The starting design is a 112-residue nanobody directed at a MarR-family transcriptional regulator from Pseudomonadota. All structures and binding outcomes described here come from computation, not experiment.

Target sequence: MLPGSLQETTMLKSCASPYSHANCPSRFLLEQIADKWSVLVLGALCEKPLRFNEIKRSLEGITQKALTQCLRKLERNGIVERRVLAFSPIAVEYHITPLGHTLKEPFQALYRWTVEYLPQVAQAREVFDQRQEEQARTMSDASA

Starting nanobody sequence: EVQLVESGGGLVQAGGSLRLSCVASGIFDDDNILAWYRQPPGNERDWVATIEDDKTKYADSVKGRFTVSRDNAKNTLYLQMNSLEPEDTATYYCWDTALEIWGQGTLVTVSS

The two are predicted to dock like this:
Amino acid sequence: MLPGSLQETTMLKSCASPYSHANCPSRFLLEQIADKWSVLVLGALCEKPLRFNEIKRSLEGITQKALTQCLRKLERNGIVERRVLAFSPIAVEYHITPLGHTLKEPFQALYRWTVEYLPQVAQAREVFDQRQEEQARTMSDASA
Amino acid sequence: EVQLVESGGGLVQAGGSLRLSCVASGIFDDDNILAWYRQPPGNERDWVATIEDDKTKYADSVKGRFTVSRDNAKNTLYLQMNSLEPEDTATYYCWDTALEIWGQGTLVTVSS
Repeated sequence: MLPGSLQETTMLKSCASPYSHANCPSRFLLEQIADKWSVLVLGALCEKPLRFNEIKRSLEGITQKALTQCLRKLERNGIVERRVLAFSPIAVEYHITPLGHTLKEPFQALYRWTVEYLPQVAQAREVFDQRQEEQARTMSDASA
Repeated sequence: EVQLVESGGGLVQAGGSLRLSCVASGIFDDDNILAWYRQPPGNERDWVATIEDDKTKYADSVKGRFTVSRDNAKNTLYLQMNSLEPEDTATYYCWDTALEIWGQGTLVTVSS
């Protein structure tokens, strides 16, 4: 039996902003899920559970090591579950958990943003790159 | 391409010991389920042992006699086999569950 309730101070130490403190629990969680492979792996698993090689095949450019580390991290955080299918030989599938499914809406919103604003971001990148090239030429010309 | 190569098999008398090795050309990961299987002459492959991280499981017929372990720095899976019996005679294979690949096998023969 637990003595009274757990200290509310412990639970209230979560940050008002997930980015304001290095040790904020929300910042830690964001760091665990906000990388390119985590987003893409969850996207691949969205339709149905998949085996390791099926996930790897669906994500162009991912290495075995990167996928293994990503799946371990997602499993450790309760977002993905590994289930054993068979024993002759042993075979496994990766499933999104109920907790993992709660990430569908935030990630879809992020994906929609990337699709809608890609042209503007591409233009901004081009403008930036042109400025860097012009600055380099100006510095070179001035050094005579 | 990742390959698995088993070694350490041979002829041994009943009651003896052998240690099998399975070396991968790729990386064994702590999250990956690695296993040993064996195929007795004229029979299907049977599960022997599984390791995932530090958790091990064994078939009832080998429990207490066989120990599976791994050395991730060497990308090597081991099977220590003690108190060998003639019924342990088989070709032993390692299995990588993530990659879904087998090794070529190593023959263990236990004579009475």

Residues are numbered sequentially along each chain, not by an antibody scheme. The nanobody's CDR1 loop faces basic residues of the target, with Asp29 and Asp31 forming salt bridges to Arg72, while Glu52 in CDR2 pairs with target Arg82. In CDR3, Thr97, Ala98 and Leu99 run from a target strand toward its helices, and Glu100 pairs with target Arg51. The nanobody's Tyr37, Trp95 and Trp102 gather around the target loop containing Pro89 and Ile90. Each design is compared with the parent, the best design so far, and replaces it only by outperforming it.

The first design has histidine in place of Asp29, which rests against target Thr68 and pairs with Arg72. The mutation is predicted to be neutral and is not kept. Histidine still touches Thr68 but gives up the salt bridge, suggesting that this exchange of a charge pair for a ring costs little.

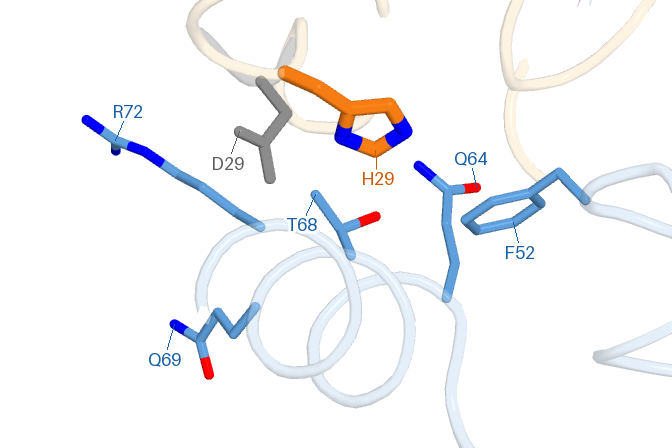
Histidine (orange) in place of Asp29 (gray), with target residues including Thr68 and Arg72 in blue. Each close-up shows one of several predicted models, with close polar atoms joined by dashes; the description keeps to bonds found in a majority of the models.

Two CDR3 mutations come next: threonine in place of Ala98, which touches target Phe52, and glutamine in place of Glu100, the partner of target Arg51. Together they are expected to reduce affinity. The model no longer settles on a reliable binding arrangement. Glutamine cannot supply the charge for the salt bridge, but the branched threonine could also be responsible.

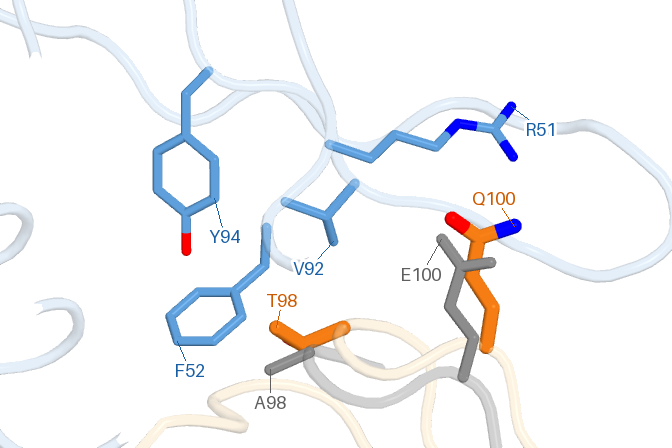
Threonine in place of Ala98 and glutamine in place of Glu100, with target Arg51 and Phe52.

Another design puts glutamine in place of both Ala98, beside target Phe52, and CDR1's Asn32, which only grazes target Arg82. It outperforms the parent in silico, and both mutations are carried forward. Gln98 stays against Phe52, Gln32 remains marginal, and some neighboring packing is lost. These contacts do not explain the gain, and neither mutation can be credited alone.

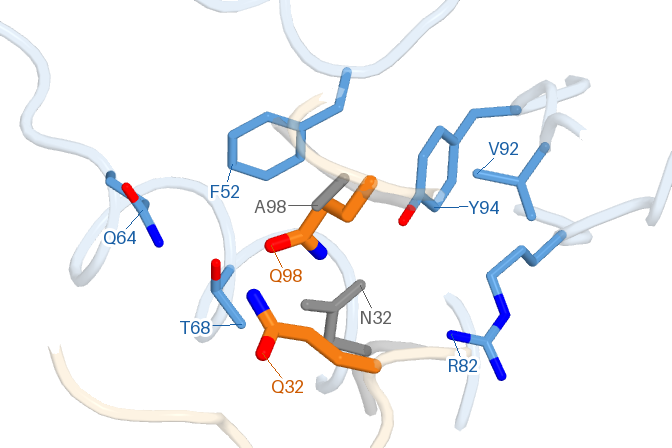
Glutamines in place of Asn32 and Ala98, with target Phe52, Thr68, Arg82 and Tyr94.

Glutamine in place of Asp31 is then combined with valine in place of Thr97. The aspartate pairs with target Arg72 and makes a backbone hydrogen bond to Arg82, while the threonine touches target Ile90. The combination is expected to enhance affinity and becomes the parent. Gln31 lies against Arg72 and keeps the backbone bond, Val97 contacts target Ile90, Ala91 and Val92, and Gln98 gains a hydrogen bond to target Tyr94. Valine resembles threonine with a methyl replacing the hydroxyl, which plausibly suits this nonpolar patch, though either mutation may contribute.

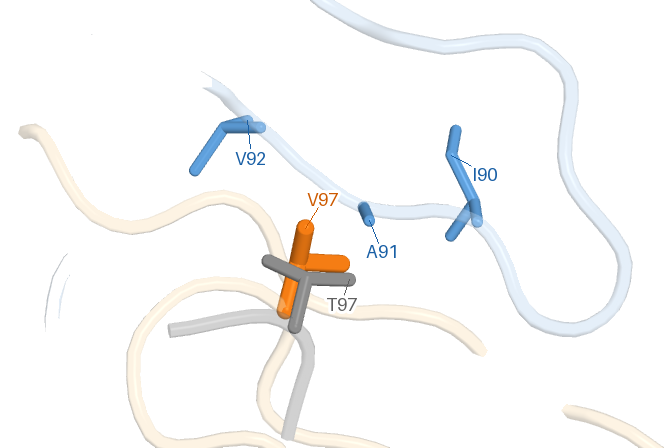
Valine in place of Thr97, with target Ile90, Ala91 and Val92.

The next design has asparagine in place of Thr50, a CDR2 residue in faint contact with target Ile90, and methionine in place of Glu100, which pairs with target Arg51. This is predicted to be strongly deleterious. No dependable model of the complex emerges. Loss of the acidic partner for Arg51 is again a candidate cause, although Asn50 cannot be excluded.

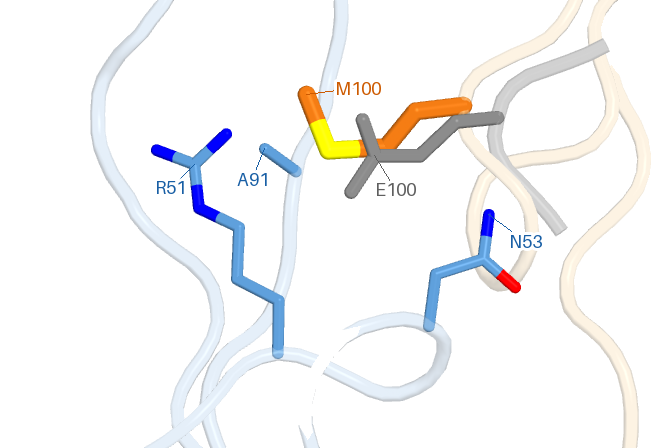
Methionine in place of Glu100, with target Arg51, Asn53 and Ala91.

In CDR1, phenylalanine in place of Ile27 accompanies asparagine in place of Asp29. The isoleucine has no consistent target contact in this parent, while the aspartate lies against target Arg72 and pairs with it. The changes are predicted to be harmless, but the parent stands. Phe27 reaches target Lys65 and makes a backbone hydrogen bond to Gln64, and Asn29 touches Thr68 instead of Arg72. The gains and losses may cancel, or may all be minor.

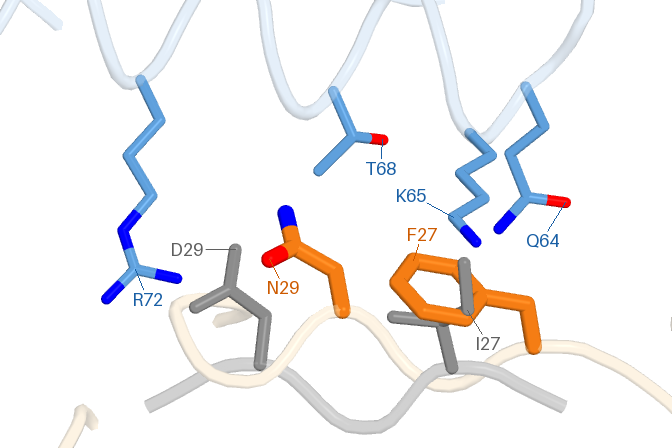
Phenylalanine in place of Ile27 and asparagine in place of Asp29, with target Gln64, Lys65, Thr68 and Arg72.

Leucine in place of Ile33, a CDR1 residue resting on target Arg82, is tried with aspartate in place of Glu100, the partner of target Arg51. The design underperforms badly in silico. Its placement on the target becomes uncertain, although both mutations preserve chemical class. Aspartate may be too short to reach Arg51, or leucine's different branching may disturb the fit at position 33.

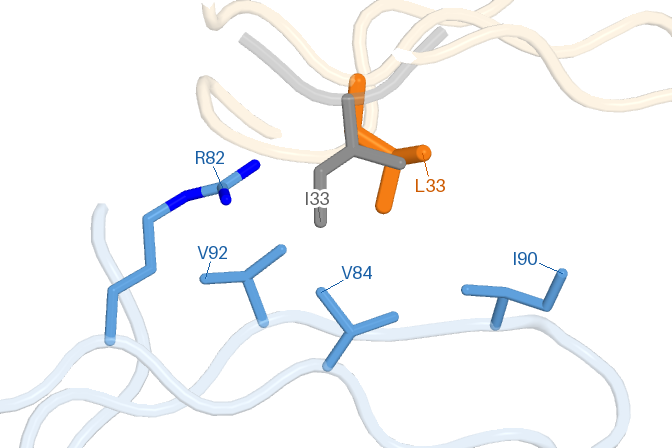
Leucine in place of Ile33, with target Arg82, Val84, Ile90 and Val92.

A further design has tryptophan in place of Val97 and histidine in place of Leu99. The valine sits on target Ile90, Ala91 and Val92; the leucine touches target Phe52 and Gln64, with its backbone bonded to Asn53. The pair is expected to reduce affinity sharply and is discarded. Trp97 contacts Val84 and Ile90 but leaves Ala91 and Val92. His99 keeps leucine's contacts and adds a hydrogen bond to Thr68, while the nanobody's Gln98 loses both Phe52 and Thr68. The bulky tryptophan may displace CDR3, and histidine may be too polar for its site.

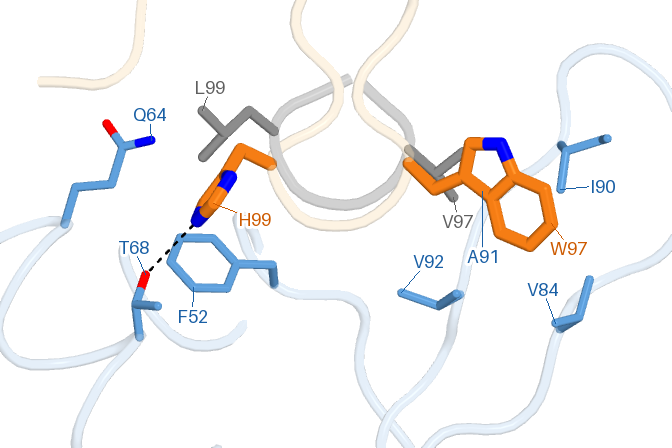
Tryptophan in place of Val97 and histidine in place of Leu99, with target Phe52, Gln64, Val84 and Ile90.

Proline in place of Asp29 removes an acid that packs and pairs with target Arg72. The predicted effect is neutral, leaving the parent unchanged. Proline makes no lasting target contact, which is good evidence that this salt bridge adds little, perhaps because water competes for the charges.

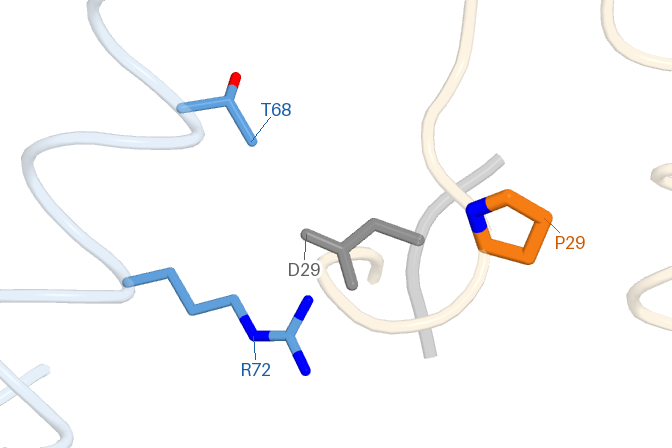
Proline in place of Asp29, with target Thr68 and Arg72.

Phenylalanine in place of Leu99 alters the side chain that meets target Phe52 and Gln64. The mutation is predicted to be beneficial and is carried forward. Phe99 keeps those contacts and the backbone bond to Asn53. The nanobody's Glu1 and Val2 now engage target Gln64 and its Ile27 reaches Thr68, although its Glu52 loses the salt bridge to Arg82. The larger, flat ring probably fills the space by Phe52 better and may seat the nanobody closer to the target helix.

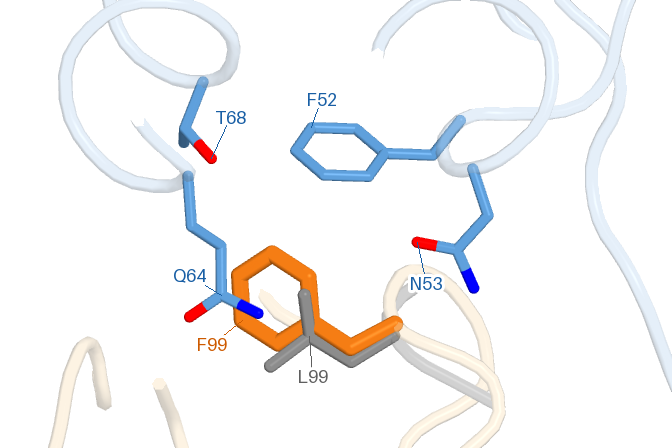
Phenylalanine in place of Leu99, with target Phe52, Asn53, Gln64 and Thr68.

In this parent, Ile27 rests on target Lys65 and Thr68, and the next design has threonine in place of that isoleucine. It is predicted to be harmful. Thr27 makes no steady contact, and the nanobody's N-terminal residues lose contacts with Gln64. The smaller, more polar side chain seems unable to support this edge of the interface.

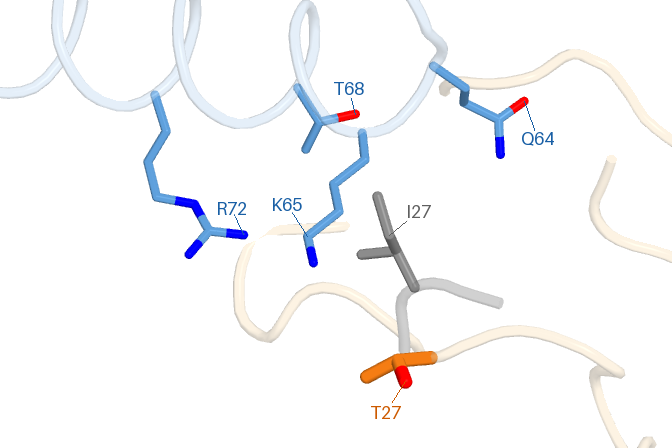
Threonine in place of Ile27, with target Gln64, Lys65, Thr68 and Arg72.

Two starting residues are then restored: aspartate in place of Gln31, which lies against target Arg72, and leucine in place of Phe99, which meets target Phe52 and Gln64. The design underperforms the parent in silico. Salt bridges return from Asp31 to target Arg72 and from Glu52 to target Arg82, but N-terminal contacts with Gln64 are lost. The earlier comparison of leucine with phenylalanine suggests that position 99 accounts for at least part of the decline.

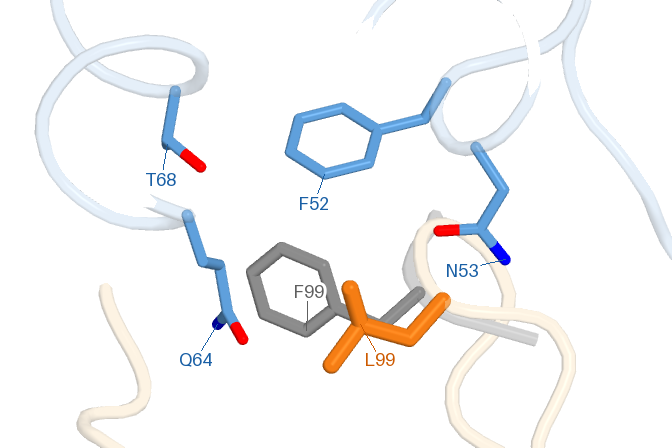
Leucine in place of Phe99, with target Phe52, Asn53, Gln64 and Thr68.

Histidine in place of Gln31 changes only the residue that touches target Arg72 and bonds through its backbone to Arg82. Affinity is expected to stay about the same, so glutamine remains. His31 keeps these contacts, lies against Arg82, and adds hydrogen bonds to target Glu75 and Arg82. Such bonds may merely replace ones made with water, giving no net benefit.

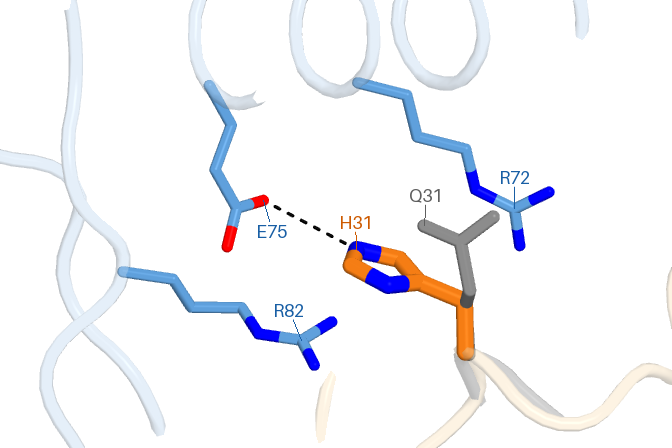
Histidine in place of Gln31, with target Arg72, Glu75 and Arg82.

With glutamine in place of Phe99, an amide is offered to target Phe52 and Gln64, where the ring had rested. This is predicted to be very harmful. Gln99 retains Phe52 and the backbone bond to Asn53 but loses Gln64, and the nanobody's Val2 and Ile27 lose helix contacts too. A flexible polar side chain is apparently a poor substitute for broad nonpolar packing.

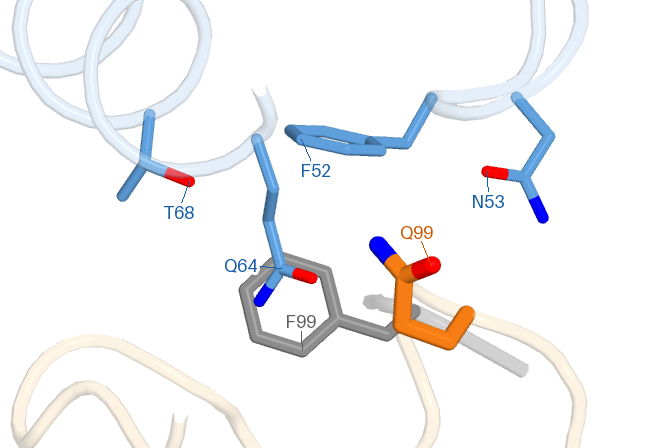
Glutamine in place of Phe99, with target Phe52, Asn53, Gln64 and Thr68.

Arginine in place of Glu52, now only brushing target Arg82 and Val84, is paired with serine in place of Glu100, which pairs with target Arg51. A large reduction in affinity is expected. The complex cannot be modelled with confidence. Serine removes the salt bridge and arginine brings positive charge near Arg82, so both mutations plausibly work against this basic surface.

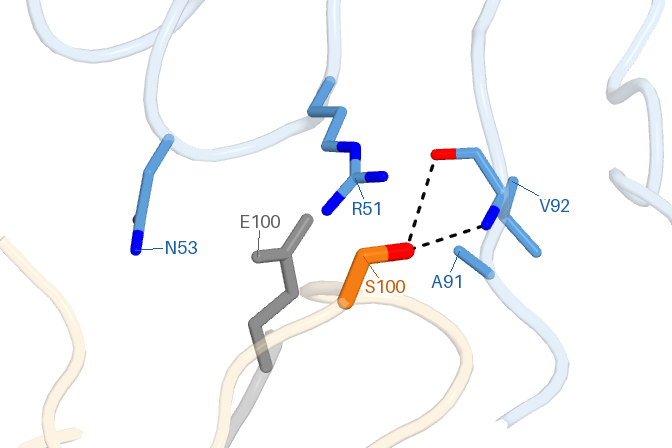
Serine in place of Glu100, with target Arg51, Asn53, Ala91 and Val92.

Another design has glutamate in place of Asp29, a partner of target Arg72, and leucine in place of Trp95. This CDR3 tryptophan lies on target Pro89 and hydrogen-bonds to the backbone of Ile90. In silico, the design underperforms by a wide margin. Glu29 keeps the salt bridge and touches Thr68, whereas Leu95 hardly reaches the target loop. Given the tolerance seen at position 29, the likelier cause is loss of tryptophan's broad ring and its hydrogen-bonding NH.

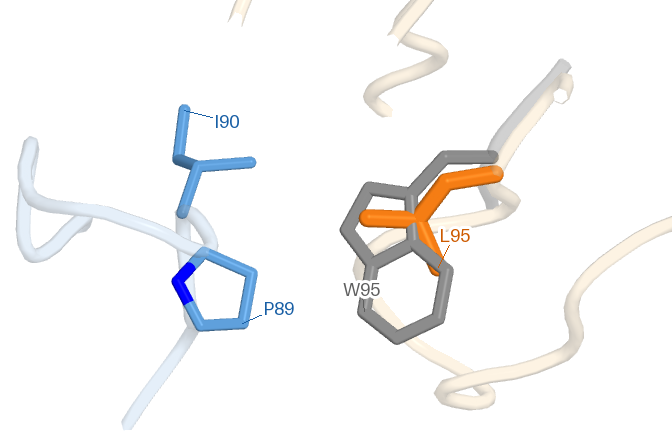
Leucine in place of Trp95, with target Pro89 and Ile90.

Arginine in place of Phe99 introduces a long, charged side chain where the ring meets target Phe52 and Gln64. The prediction is strongly deleterious. Arg99 keeps the ring's contacts and adds a hydrogen bond to Thr68, but its neighbor Gln98 leaves target Phe52 and Thr68 for Arg82 and Val92. That displacement, along with the cost of partly burying a charge, probably outweighs the new bond.

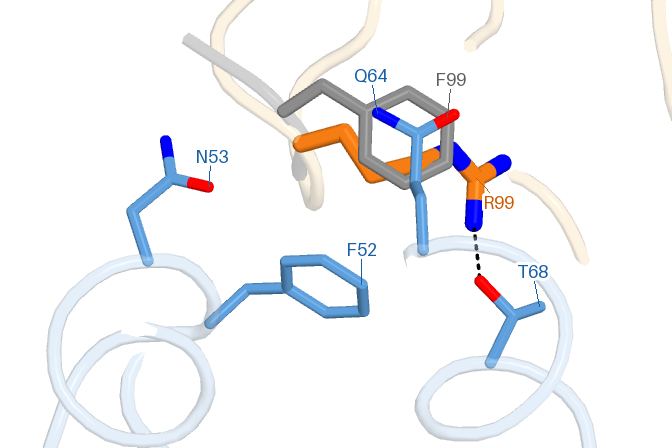
Arginine in place of Phe99, with target Phe52, Asn53, Gln64 and Thr68.

Serine in place of Phe99, the ring against target Phe52 and Gln64, is combined with arginine in place of Ile101, a CDR3 residue that just skims Gln64. The pair is expected to reduce affinity greatly. Ser99 retains only the backbone bond to Asn53, and Arg101 finds no stable partner. Lost packing at position 99 fits the other results there, though the arginine may add to the penalty.

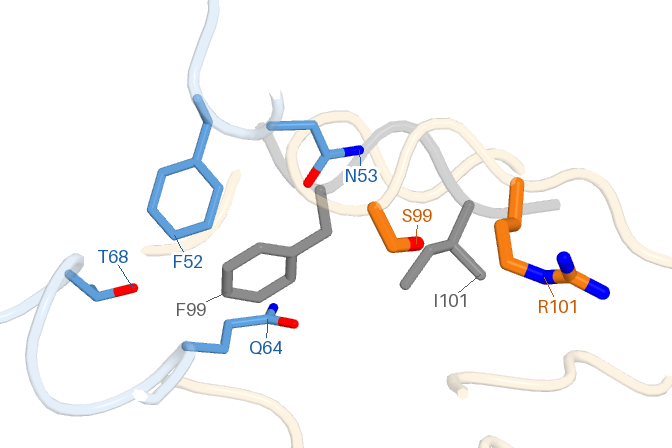
Serine in place of Phe99 and arginine in place of Ile101, with target Phe52, Asn53 and Gln64.

The best design overall carries glutamines in place of Asp31, Asn32 and Ala98, valine in place of Thr97, and phenylalanine in place of Leu99. It far outperforms the starting design in silico, and its interface is predicted with confidence.

Final nanobody sequence: EVQLVESGGGLVQAGGSLRLSCVASGIFDDQQILAWYRQPPGNERDWVATIEDDKTKYADSVKGRFTVSRDNAKNTLYLQMNSLEPEDTATYYCWDVQFEIWGQGTLVTVSS

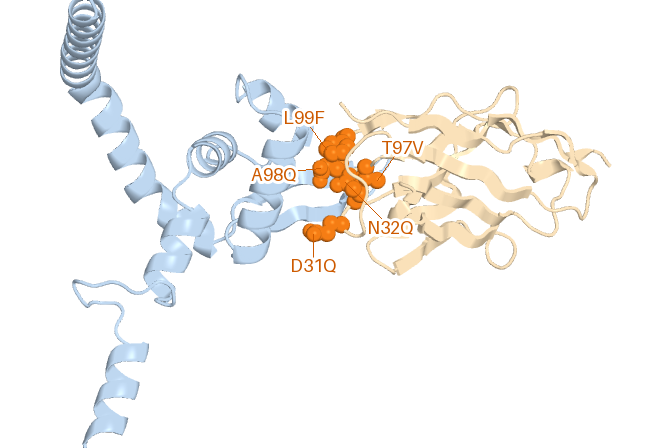
The final complex, with the target in pale blue, the nanobody in pale orange, and side chains that differ from the start as orange spheres.

For this target, the predictions favor a closely fitted CDR3. The clearest preference is at nanobody position 99, against target Phe52 and Gln64, where phenylalanine outperforms leucine and every design with a polar or charged residue fares much worse. With Phe99 present, isoleucine is preferred to threonine at position 27, against target Lys65 and Thr68. Evidence from paired mutations also favors a compact nonpolar residue at 97 for the patch around target Ile90, glutamine at 98 to bond with target Thr68 and Tyr94, and tryptophan at 95 to hold the Pro89 loop alongside the nanobody's Tyr37 and Trp102. Glu100 appears worth keeping opposite target Arg51: every design replacing it loses a reliable binding arrangement, although each also carries a second mutation.

The CDR1 positions facing target Arg72 are more permissive, with position 29 accepting several chemistries and position 31 taking glutamine or histidine. The predictions argue against great bulk at 97, shrinking Trp95, and adding arginines near this already basic surface. They also discourage trading nonpolar packing for extra hydrogen bonds or salt bridges, which repeatedly appear here without any predicted gain in affinity.